Scientist: The target is the putative cysteine protease YraA, or possibly one domain of it: MNLAGKRVAVLVEQQYQEMEVWYPVYRLREAGCEVVLVGPEAGKTYPSKLGYPAKADASAKDTSADRFHAIVIPGGFAPDYIRRSEPMLKLVRDLSAQGKPVAAICHGPWVLCSTTALKGKKVTCFHSIKDDVTNAGGTYVDQEVVIDGNVITSRTPDDLPAFVVAIIEQMQKG
The starting minibinder, 63 residues long, is: SDFFEEFLDYEDEYELEMIIEMLEANIRLLKYLMENGEKPEVLEERMDEFKFQKEIAERRLRR

Predicted structure:
Amino acid sequence: MNLAGKRVAVLVEQQYQEMEVWYPVYRLREAGCEVVLVGPEAGKTYPSKLGYPAKADASAKDTSADRFHAIVIPGGFAPDYIRRSEPMLKLVRDLSAQGKPVAAICHGPWVLCSTTALKGKKVTCFHSIKDDVTNAGGTYVDQEVVIDGNVITSRTPDDLPAFVVAIIEQMQKG
Amino acid sequence: SDFFEEFLDYEDEYELEMIIEMLEANIRLLKYLMENGEKPEVLEERMDEFKFQKEIAERRLRR
């Protein structure tokens, strides 16, 4: 509806937090956005910690930042697997370098720590990784959503409504 | 069902508490989604699954 013609990458890996993937997917699709689940291998299913499947629509190595208007990095333990993958990090870096919205929630900012996206930015995260964010050059702020430039961050699943509103609003600015 | 229950047999009290908190958050967010958007049948099924898993985990924690 509001995002007709836009395309968003949602990163997937094993042990993701269920709603940090699926809440954004359902909300963004409802807004008219094409949502692409991007993982290490297209067609592979990545389970959450509780076993809920997320099938990757595309492989990070076989797509590029030019195909997307924004990227969403869910939490759980999935960010630790994501940051081991250079193709997935490259997608994040390239979208960030193009000034497109880069959104990360909970432990998702671990992925941003493996990029330059946090440097000089106010961000939030799940509290247990505050030091990681700070050591990567960010300034930690304890708020349900923090927007600084192209970087959008939130803390926990309960922040998801505000998190996705911020993503939609940033994408509409264009 | 049987696989989730077997999974919980290997979780200690701390891990069970974390699983319950995660399920509670999942349930809250699923309610928000169902109240404020489309309501496909899969969301109702996922709600029932999360509630069932939470009940099982709570029983294990209380023993």
What does the site look like?

Colleague: On the target, helices supply Glu18, Met19, Trp22, Tyr23, Tyr26, Arg27 and Glu30, along with Pro157, Asp158, Leu160 and Pro161. Strands and loops add Gln17 and the stretch from Thr45 to Pro53. The binder starts out meeting this surface mainly through its second and third helices. All structures and effects on binding here are computational predictions, not measurements.

Scientist: Each round edits the best design so far, which we'll call the reference. Is binding enhanced by L33D, E38H and E49F?

Colleague: No, it is predicted to be greatly diminished, with no reliable placement on the target. Binder Leu33 originally rests against target Tyr23, Tyr26 and Arg27, where a charged aspartate may fit poorly. But binder Glu38 and Glu49, hydrogen-bonded to target Glu30 and Tyr52 respectively, change too.

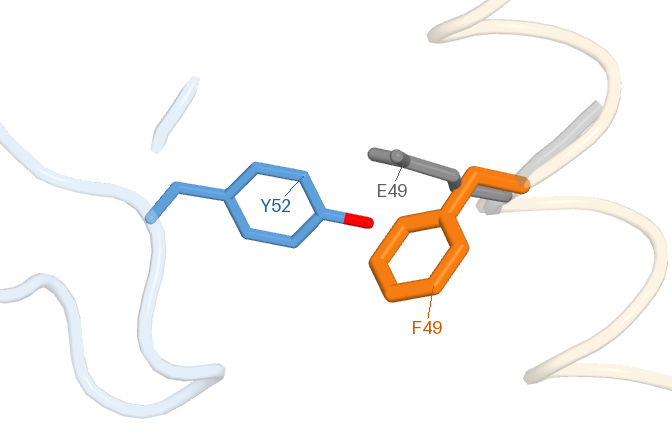
E49F beside target Tyr52, overlaid on the earlier pose, with the old side chain gray, the new one orange and target residues blue. Each close-up shows one of several predicted models, with close polar atoms joined by dashes; the description keeps to bonds found in a majority of the models.

Scientist: Tell me whether L33F, E49N and Q53Y affect binding.

Colleague: They seem to: predicted binding weakens sharply, and the complex is again uncertain. Binder Glu49 and Gln53, both hydrogen-bonded to target Tyr52, are replaced while position 33 grows bulkier. I can't separate those effects.

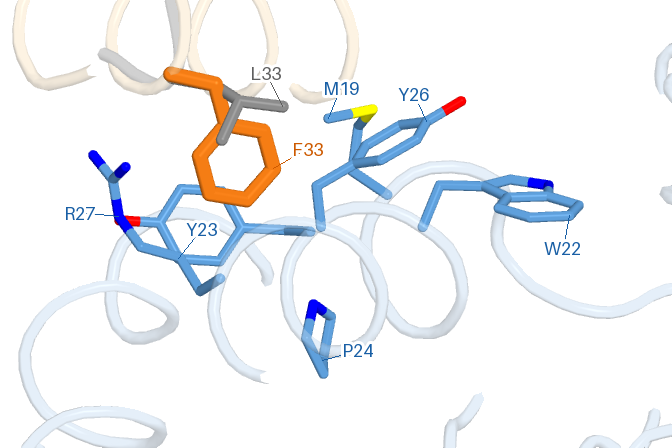
L33F overlaid on the earlier pose, near target Tyr23, Tyr26 and Arg27.

Scientist: If you tried M22I, R28L and G37M, what would you anticipate?

Colleague: A steep decline in predicted binding, without a trustworthy pose. Leucine cannot keep binder Arg28's salt bridge to target Asp158. Binder Met22 and Gly37 only graze the target, though replacing a loop glycine could strain the backbone.

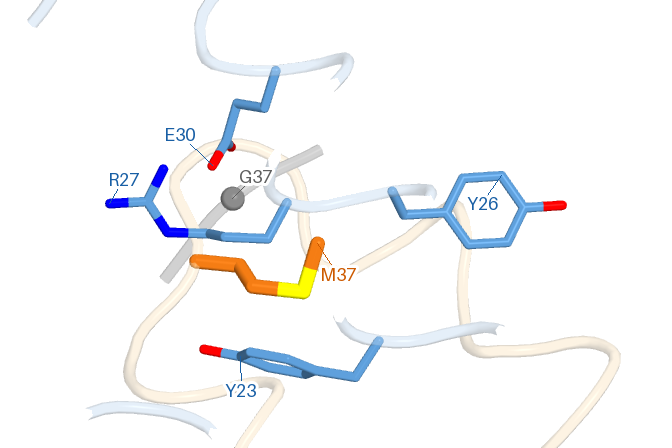
G37M near target Tyr23, Tyr26, Arg27 and Glu30.

Scientist: Claim: the K39P, E49N variant binds better than the reference. Agree or disagree?

Colleague: Agree, it is predicted to bind better, and it becomes the reference. Binder Asn49 stays against target Tyr52 but lacks the glutamate's hydrogen bond. Neither lysine nor proline at 39 holds a steady contact here. Proline might stiffen the loop, but the contacts don't explain the gain.

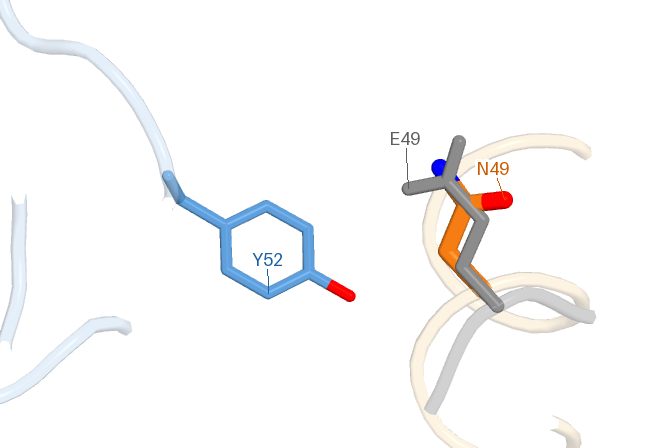
E49N beside target Tyr52.

Scientist: Indicate whether L33F, R46L and Q53Y raise, lower or preserve binding.

Colleague: They raise predicted binding greatly, so all three carry forward. The binder shifts, and its Phe33 settles among target Met19, Tyr23, Asp158, Leu160 and Pro161, a largely nonpolar pocket suited to a ring. Binder position 46 leaves target Tyr52 for Trp22 and Tyr26, good partners for leucine. Binder Tyr53 gives up the glutamine's hydrogen bonds and lies against target Tyr52 and Pro53.

Binder Phe3 also reaches target Thr45, Pro47 and Pro53, while the salt bridge to target Asp158 disappears. Nonpolar packing seems to outweigh the lost polar bonds. L33F and Q53Y fared badly in round two, so their value apparently depends on Pro39, Leu46 or both.

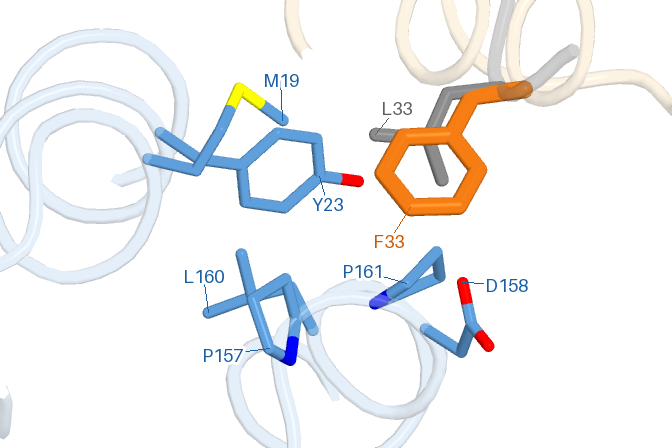
L33F among target Met19, Tyr23, Asp158, Leu160 and Pro161, with the old binder overlaid on the new pose.

Scientist: What is the net effect of L23I, F50I and Y53E?

Colleague: A large net loss in predicted binding, leaving no dependable pose. Binder Phe50 covers target Glu18, Met19 and Tyr52, and binder Tyr53 adjoins it. Removing both rings plausibly undoes that patch, although binder Leu23, against target Leu50, changes as well.

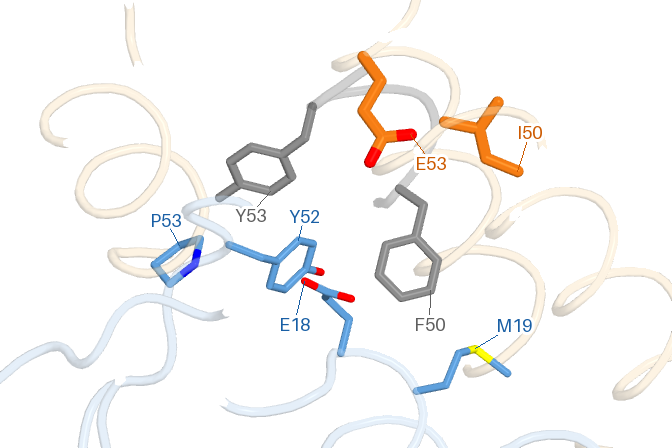
F50I and Y53E overlaid on the earlier pose, near target Glu18, Met19, Tyr52 and Pro53.

Scientist: Is binding enhanced by M22G and R28D?

Colleague: Yes, it is predicted to be enhanced, making this the reference. Binder Met22 leans on target Leu50, which glycine hardly reaches. Position 28 has no lasting contact as either arginine or aspartate in this pose. The contacts leave the improvement unexplained.

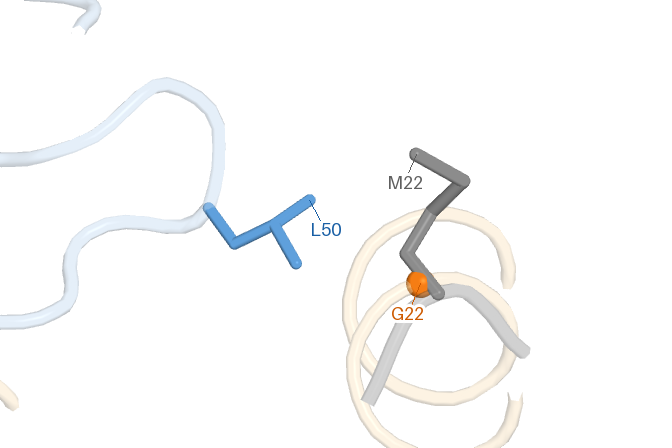
M22G beside target Leu50.

Scientist: Tell me whether F7Y and N26D affect binding.

Colleague: They don't appear to in the predictions, so the reference stays. Binder Tyr7 keeps the phenylalanine's contacts with target Pro47, Leu50 and Gly51. Binder Asp26 still touches target Met19, but hydrogen-bonds to Gln17 instead of Glu18. The new bond may offset having its negative charge near that glutamate.

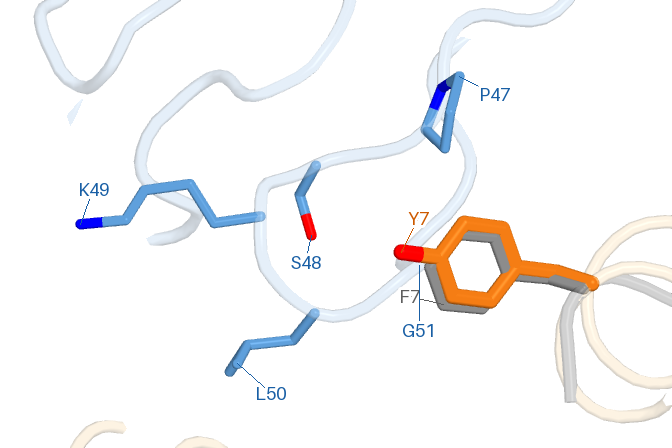
F7Y beside target Pro47, Leu50 and Gly51.

Scientist: What would you anticipate from F4A and N26G?

Colleague: A large decline in predicted binding. Binder position 4 loses target Gly51, while Gly26 loses the hydrogen bond to target Glu18 and scarcely meets Met19. Binder Tyr53 gains hydrogen bonds to the target backbone but leaves Pro53. Trimming both side chains probably costs too much contact, and glycine can also loosen a helix.

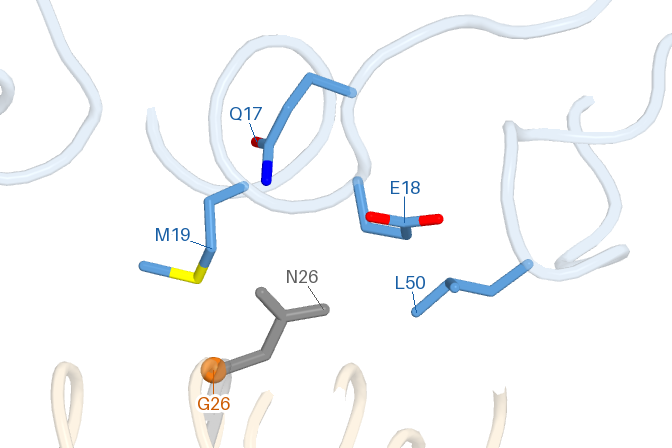
N26G near target Gln17, Glu18, Met19 and Leu50.

Scientist: Claim: L23M with N26L beats the reference. Agree or disagree?

Colleague: Disagree; it is predicted to bind worse. Binder Met23 retains the contact with target Leu50. Binder Leu26 touches target Glu18 and Met19 but cannot hydrogen-bond, which may leave the glutamate poorly satisfied. The phenylalanines of the binder's first helix also rearrange their contacts.

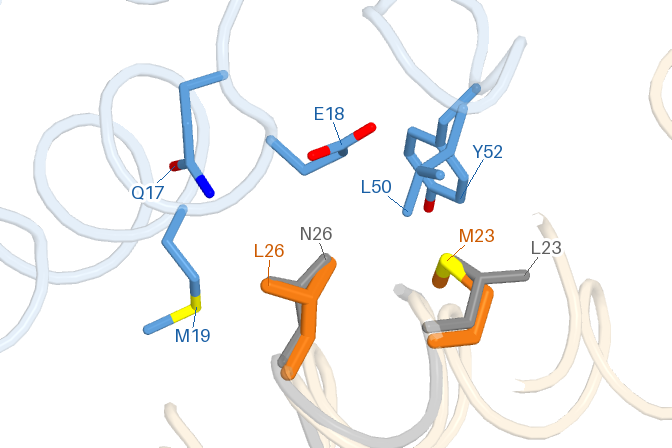
N26L and L23M near target Glu18, Met19, Leu50 and Tyr52.

Scientist: Do L23Y and E38R raise, lower or preserve binding?

Colleague: They preserve it, by prediction, and aren't kept. Binder Tyr23 still meets target Leu50, now reaches Tyr52, and hydrogen-bonds to the backbone of both. Binder Arg38 forms a salt bridge with target Glu30 but sits near the positive Arg27, which the old glutamate only brushed. Binder Pro39 loses its contact with target Glu30, so gains and costs may cancel.

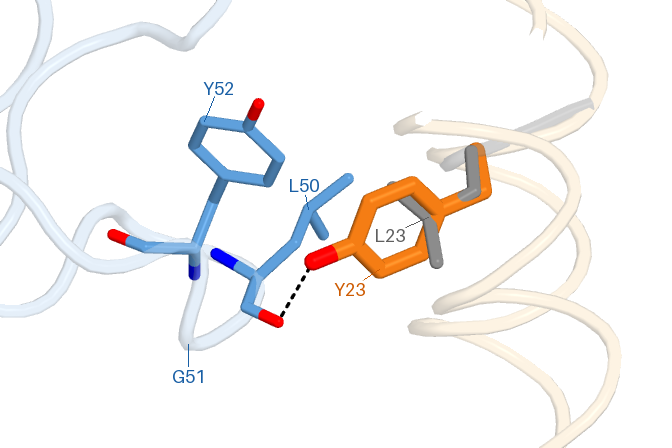
L23Y beside target Leu50, Gly51 and Tyr52.

Scientist: What is the net effect of F3T and N26R?

Colleague: A heavy net loss in predicted binding, with no credible complex. Threonine is probably too small to replace binder Phe3 across target Thr45, Pro47 and Pro53. Arginine could pair with target Glu18 in principle, but may be too long for the space binder Asn26 occupies.

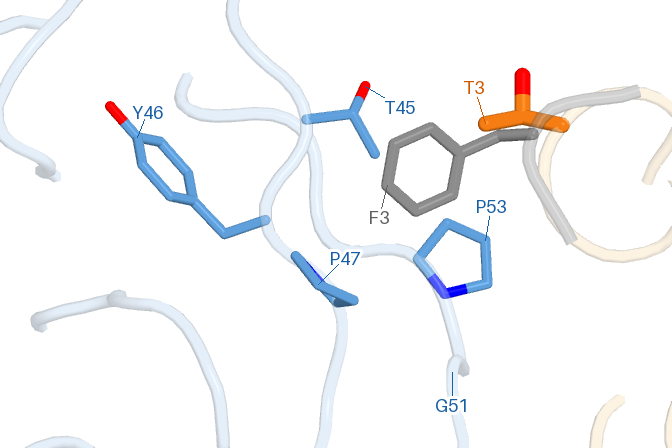
F3T overlaid on the earlier pose, near target Thr45, Pro47 and Pro53.

Scientist: Is binding enhanced by F3Y, F33W and F50L?

Colleague: No, predicted binding is diminished. Binder Tyr3 keeps the same partners, and Trp33 keeps its pocket while adding target Pro157. Binder Leu50 holds target Tyr52 but loses Glu18 and Met19. That is a plausible cause, though binder Leu29 also loses target Met19 and Asp158, perhaps displaced by the tryptophan.

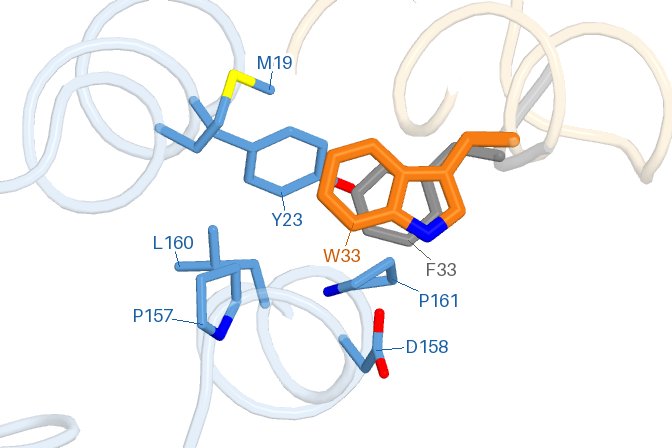
F33W among target Met19, Tyr23, Pro157, Asp158, Leu160 and Pro161.

Scientist: Tell me whether E38M and F50S affect binding.

Colleague: They seem to: predicted binding weakens greatly, and the placement becomes unreliable. Binder Glu38 only skims target Arg27, so I suspect position 50. A small, polar serine is unlikely to cover target Met19 and Tyr52 as phenylalanine does.

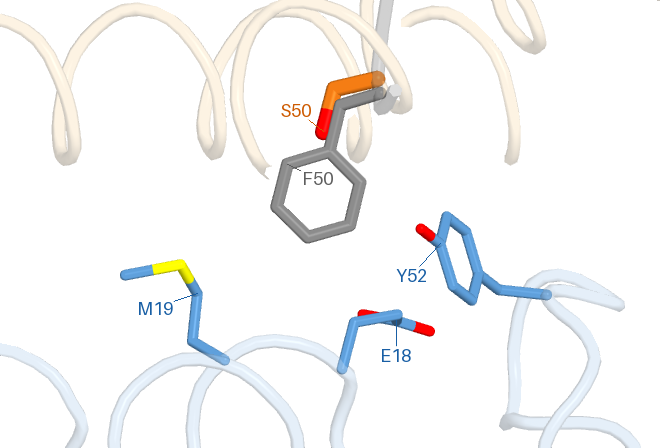
F50S overlaid on the earlier pose, near target Glu18, Met19 and Tyr52.

Scientist: If you tried F7A and L43M, what would you expect?

Colleague: A severe decline in predicted binding, with no settled pose. Alanine removes the ring that binder Phe7 lays over target Pro47, Leu50 and Gly51. That looks more disruptive than swapping binder Leu43 for methionine beside target Tyr23, but neither edit is tested alone.

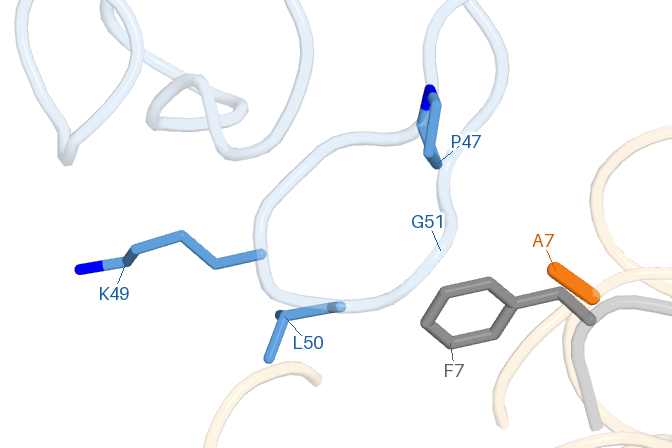
F7A overlaid on the earlier pose, near target Pro47, Lys49, Leu50 and Gly51.

Scientist: Claim: L23Q with L29V binds better than the reference. Do you agree?

Colleague: I disagree; it is predicted to bind worse. Polar glutamine at binder position 23 makes only glancing contact with target Leu50. Binder Val29 keeps target Met19 but falls short of Pro157 and Asp158. Both edits thin the packing, which probably accounts for the loss.

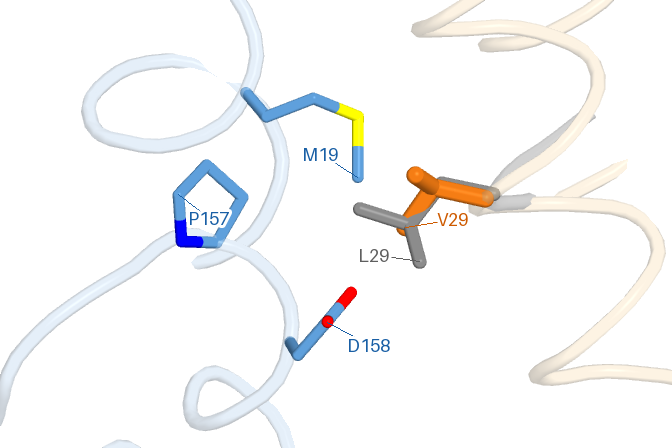
L29V near target Met19, Pro157 and Asp158.

Scientist: Indicate whether G22M, F33L and Y53W raise, lower or preserve binding.

Colleague: They lower predicted binding by a wide margin. Binder Met22 regains target Leu50, but binder Leu33 reaches only target Tyr23 and Pro161, giving up Met19, Asp158 and Leu160. Binder Trp53 keeps target Tyr52 and loses Pro53. An underfilled pocket at 33 is a reasonable suspect, though all three edits may contribute.

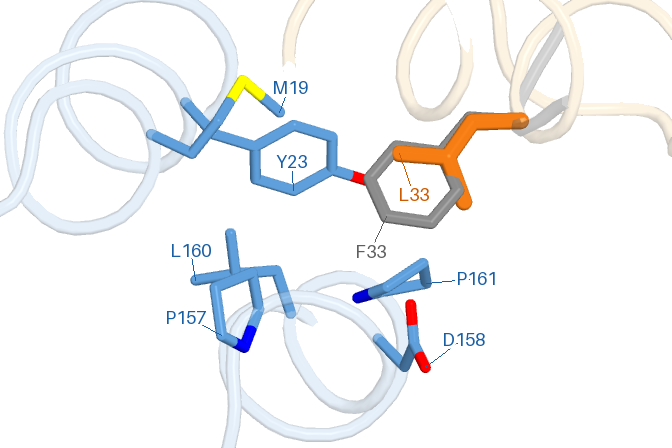
F33L near target Met19, Tyr23, Asp158, Leu160 and Pro161.

Scientist: What is the net effect of N26L and L46I?

Colleague: A net loss in predicted binding. Binder Leu26 touches target Glu18 without the hydrogen bond and loses Met19. Binder Ile46 keeps target Tyr26 but misses Trp22, suggesting that the position of the side chain's branch matters.

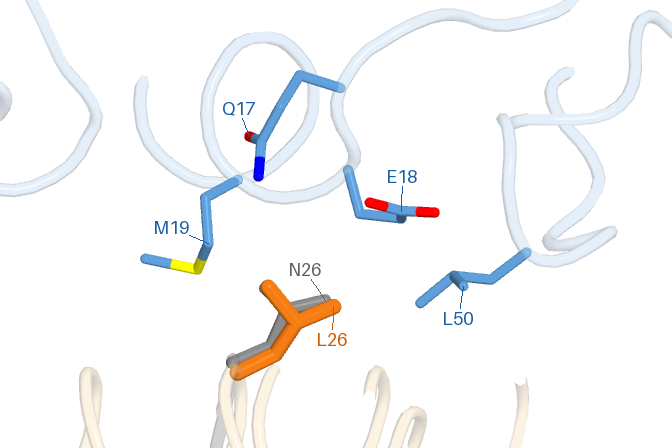
N26L near target Gln17, Glu18, Met19 and Leu50.

Scientist: Which design comes out best overall?

Colleague: The one from round seven, carrying M22G, R28D, L33F, K39P, R46L, E49N and Q53Y. It is predicted to bind far better than the start, with a confidently modelled interface.
Its sequence is: SDFFEEFLDYEDEYELEMIIEGLEANIDLLKYFMENGEPPEVLEELMDNFKFYKEIAERRLRR

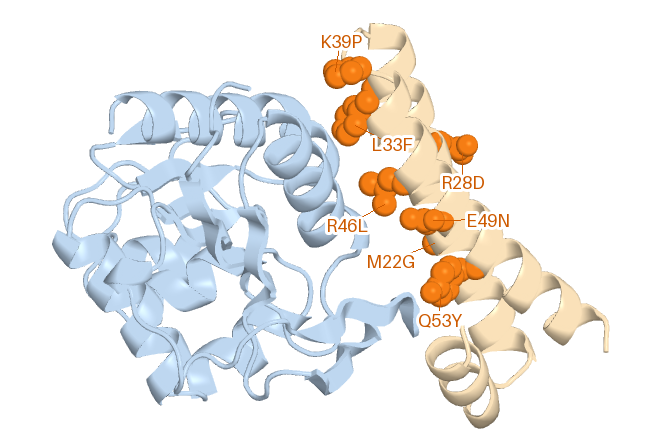
The final complex, with the target pale blue, the binder pale orange and side chains that differ from the start as orange spheres.

Scientist: So what does this target want from a binder?

Colleague: The predictions favor broad nonpolar coverage, though grouped edits make each position's share an inference. On the binder, they favor phenylalanine at 33 for the pocket around target Met19, Tyr23 and Leu160, with leucine at 29 alongside. Leucine at 46 suits target Trp22 and Tyr26. Phe50 and Tyr53 enclose target Tyr52, while rings at binder positions 3, 4 and 7 cover the surface from target Thr45 to Pro53.

Binder position 23 seems to need a sizeable, mostly nonpolar side chain against target Leu50. Position 26 appears to prefer a compact hydrogen-bonding residue near target Gln17 and Glu18. The predictions argue against shrinking the aromatic anchors, making them small and polar, substituting valine at 29 or isoleucine at 46, or putting leucine, glycine or arginine at 26. Extra salt bridges and hydrogen bonds at the rim don't necessarily improve predicted binding.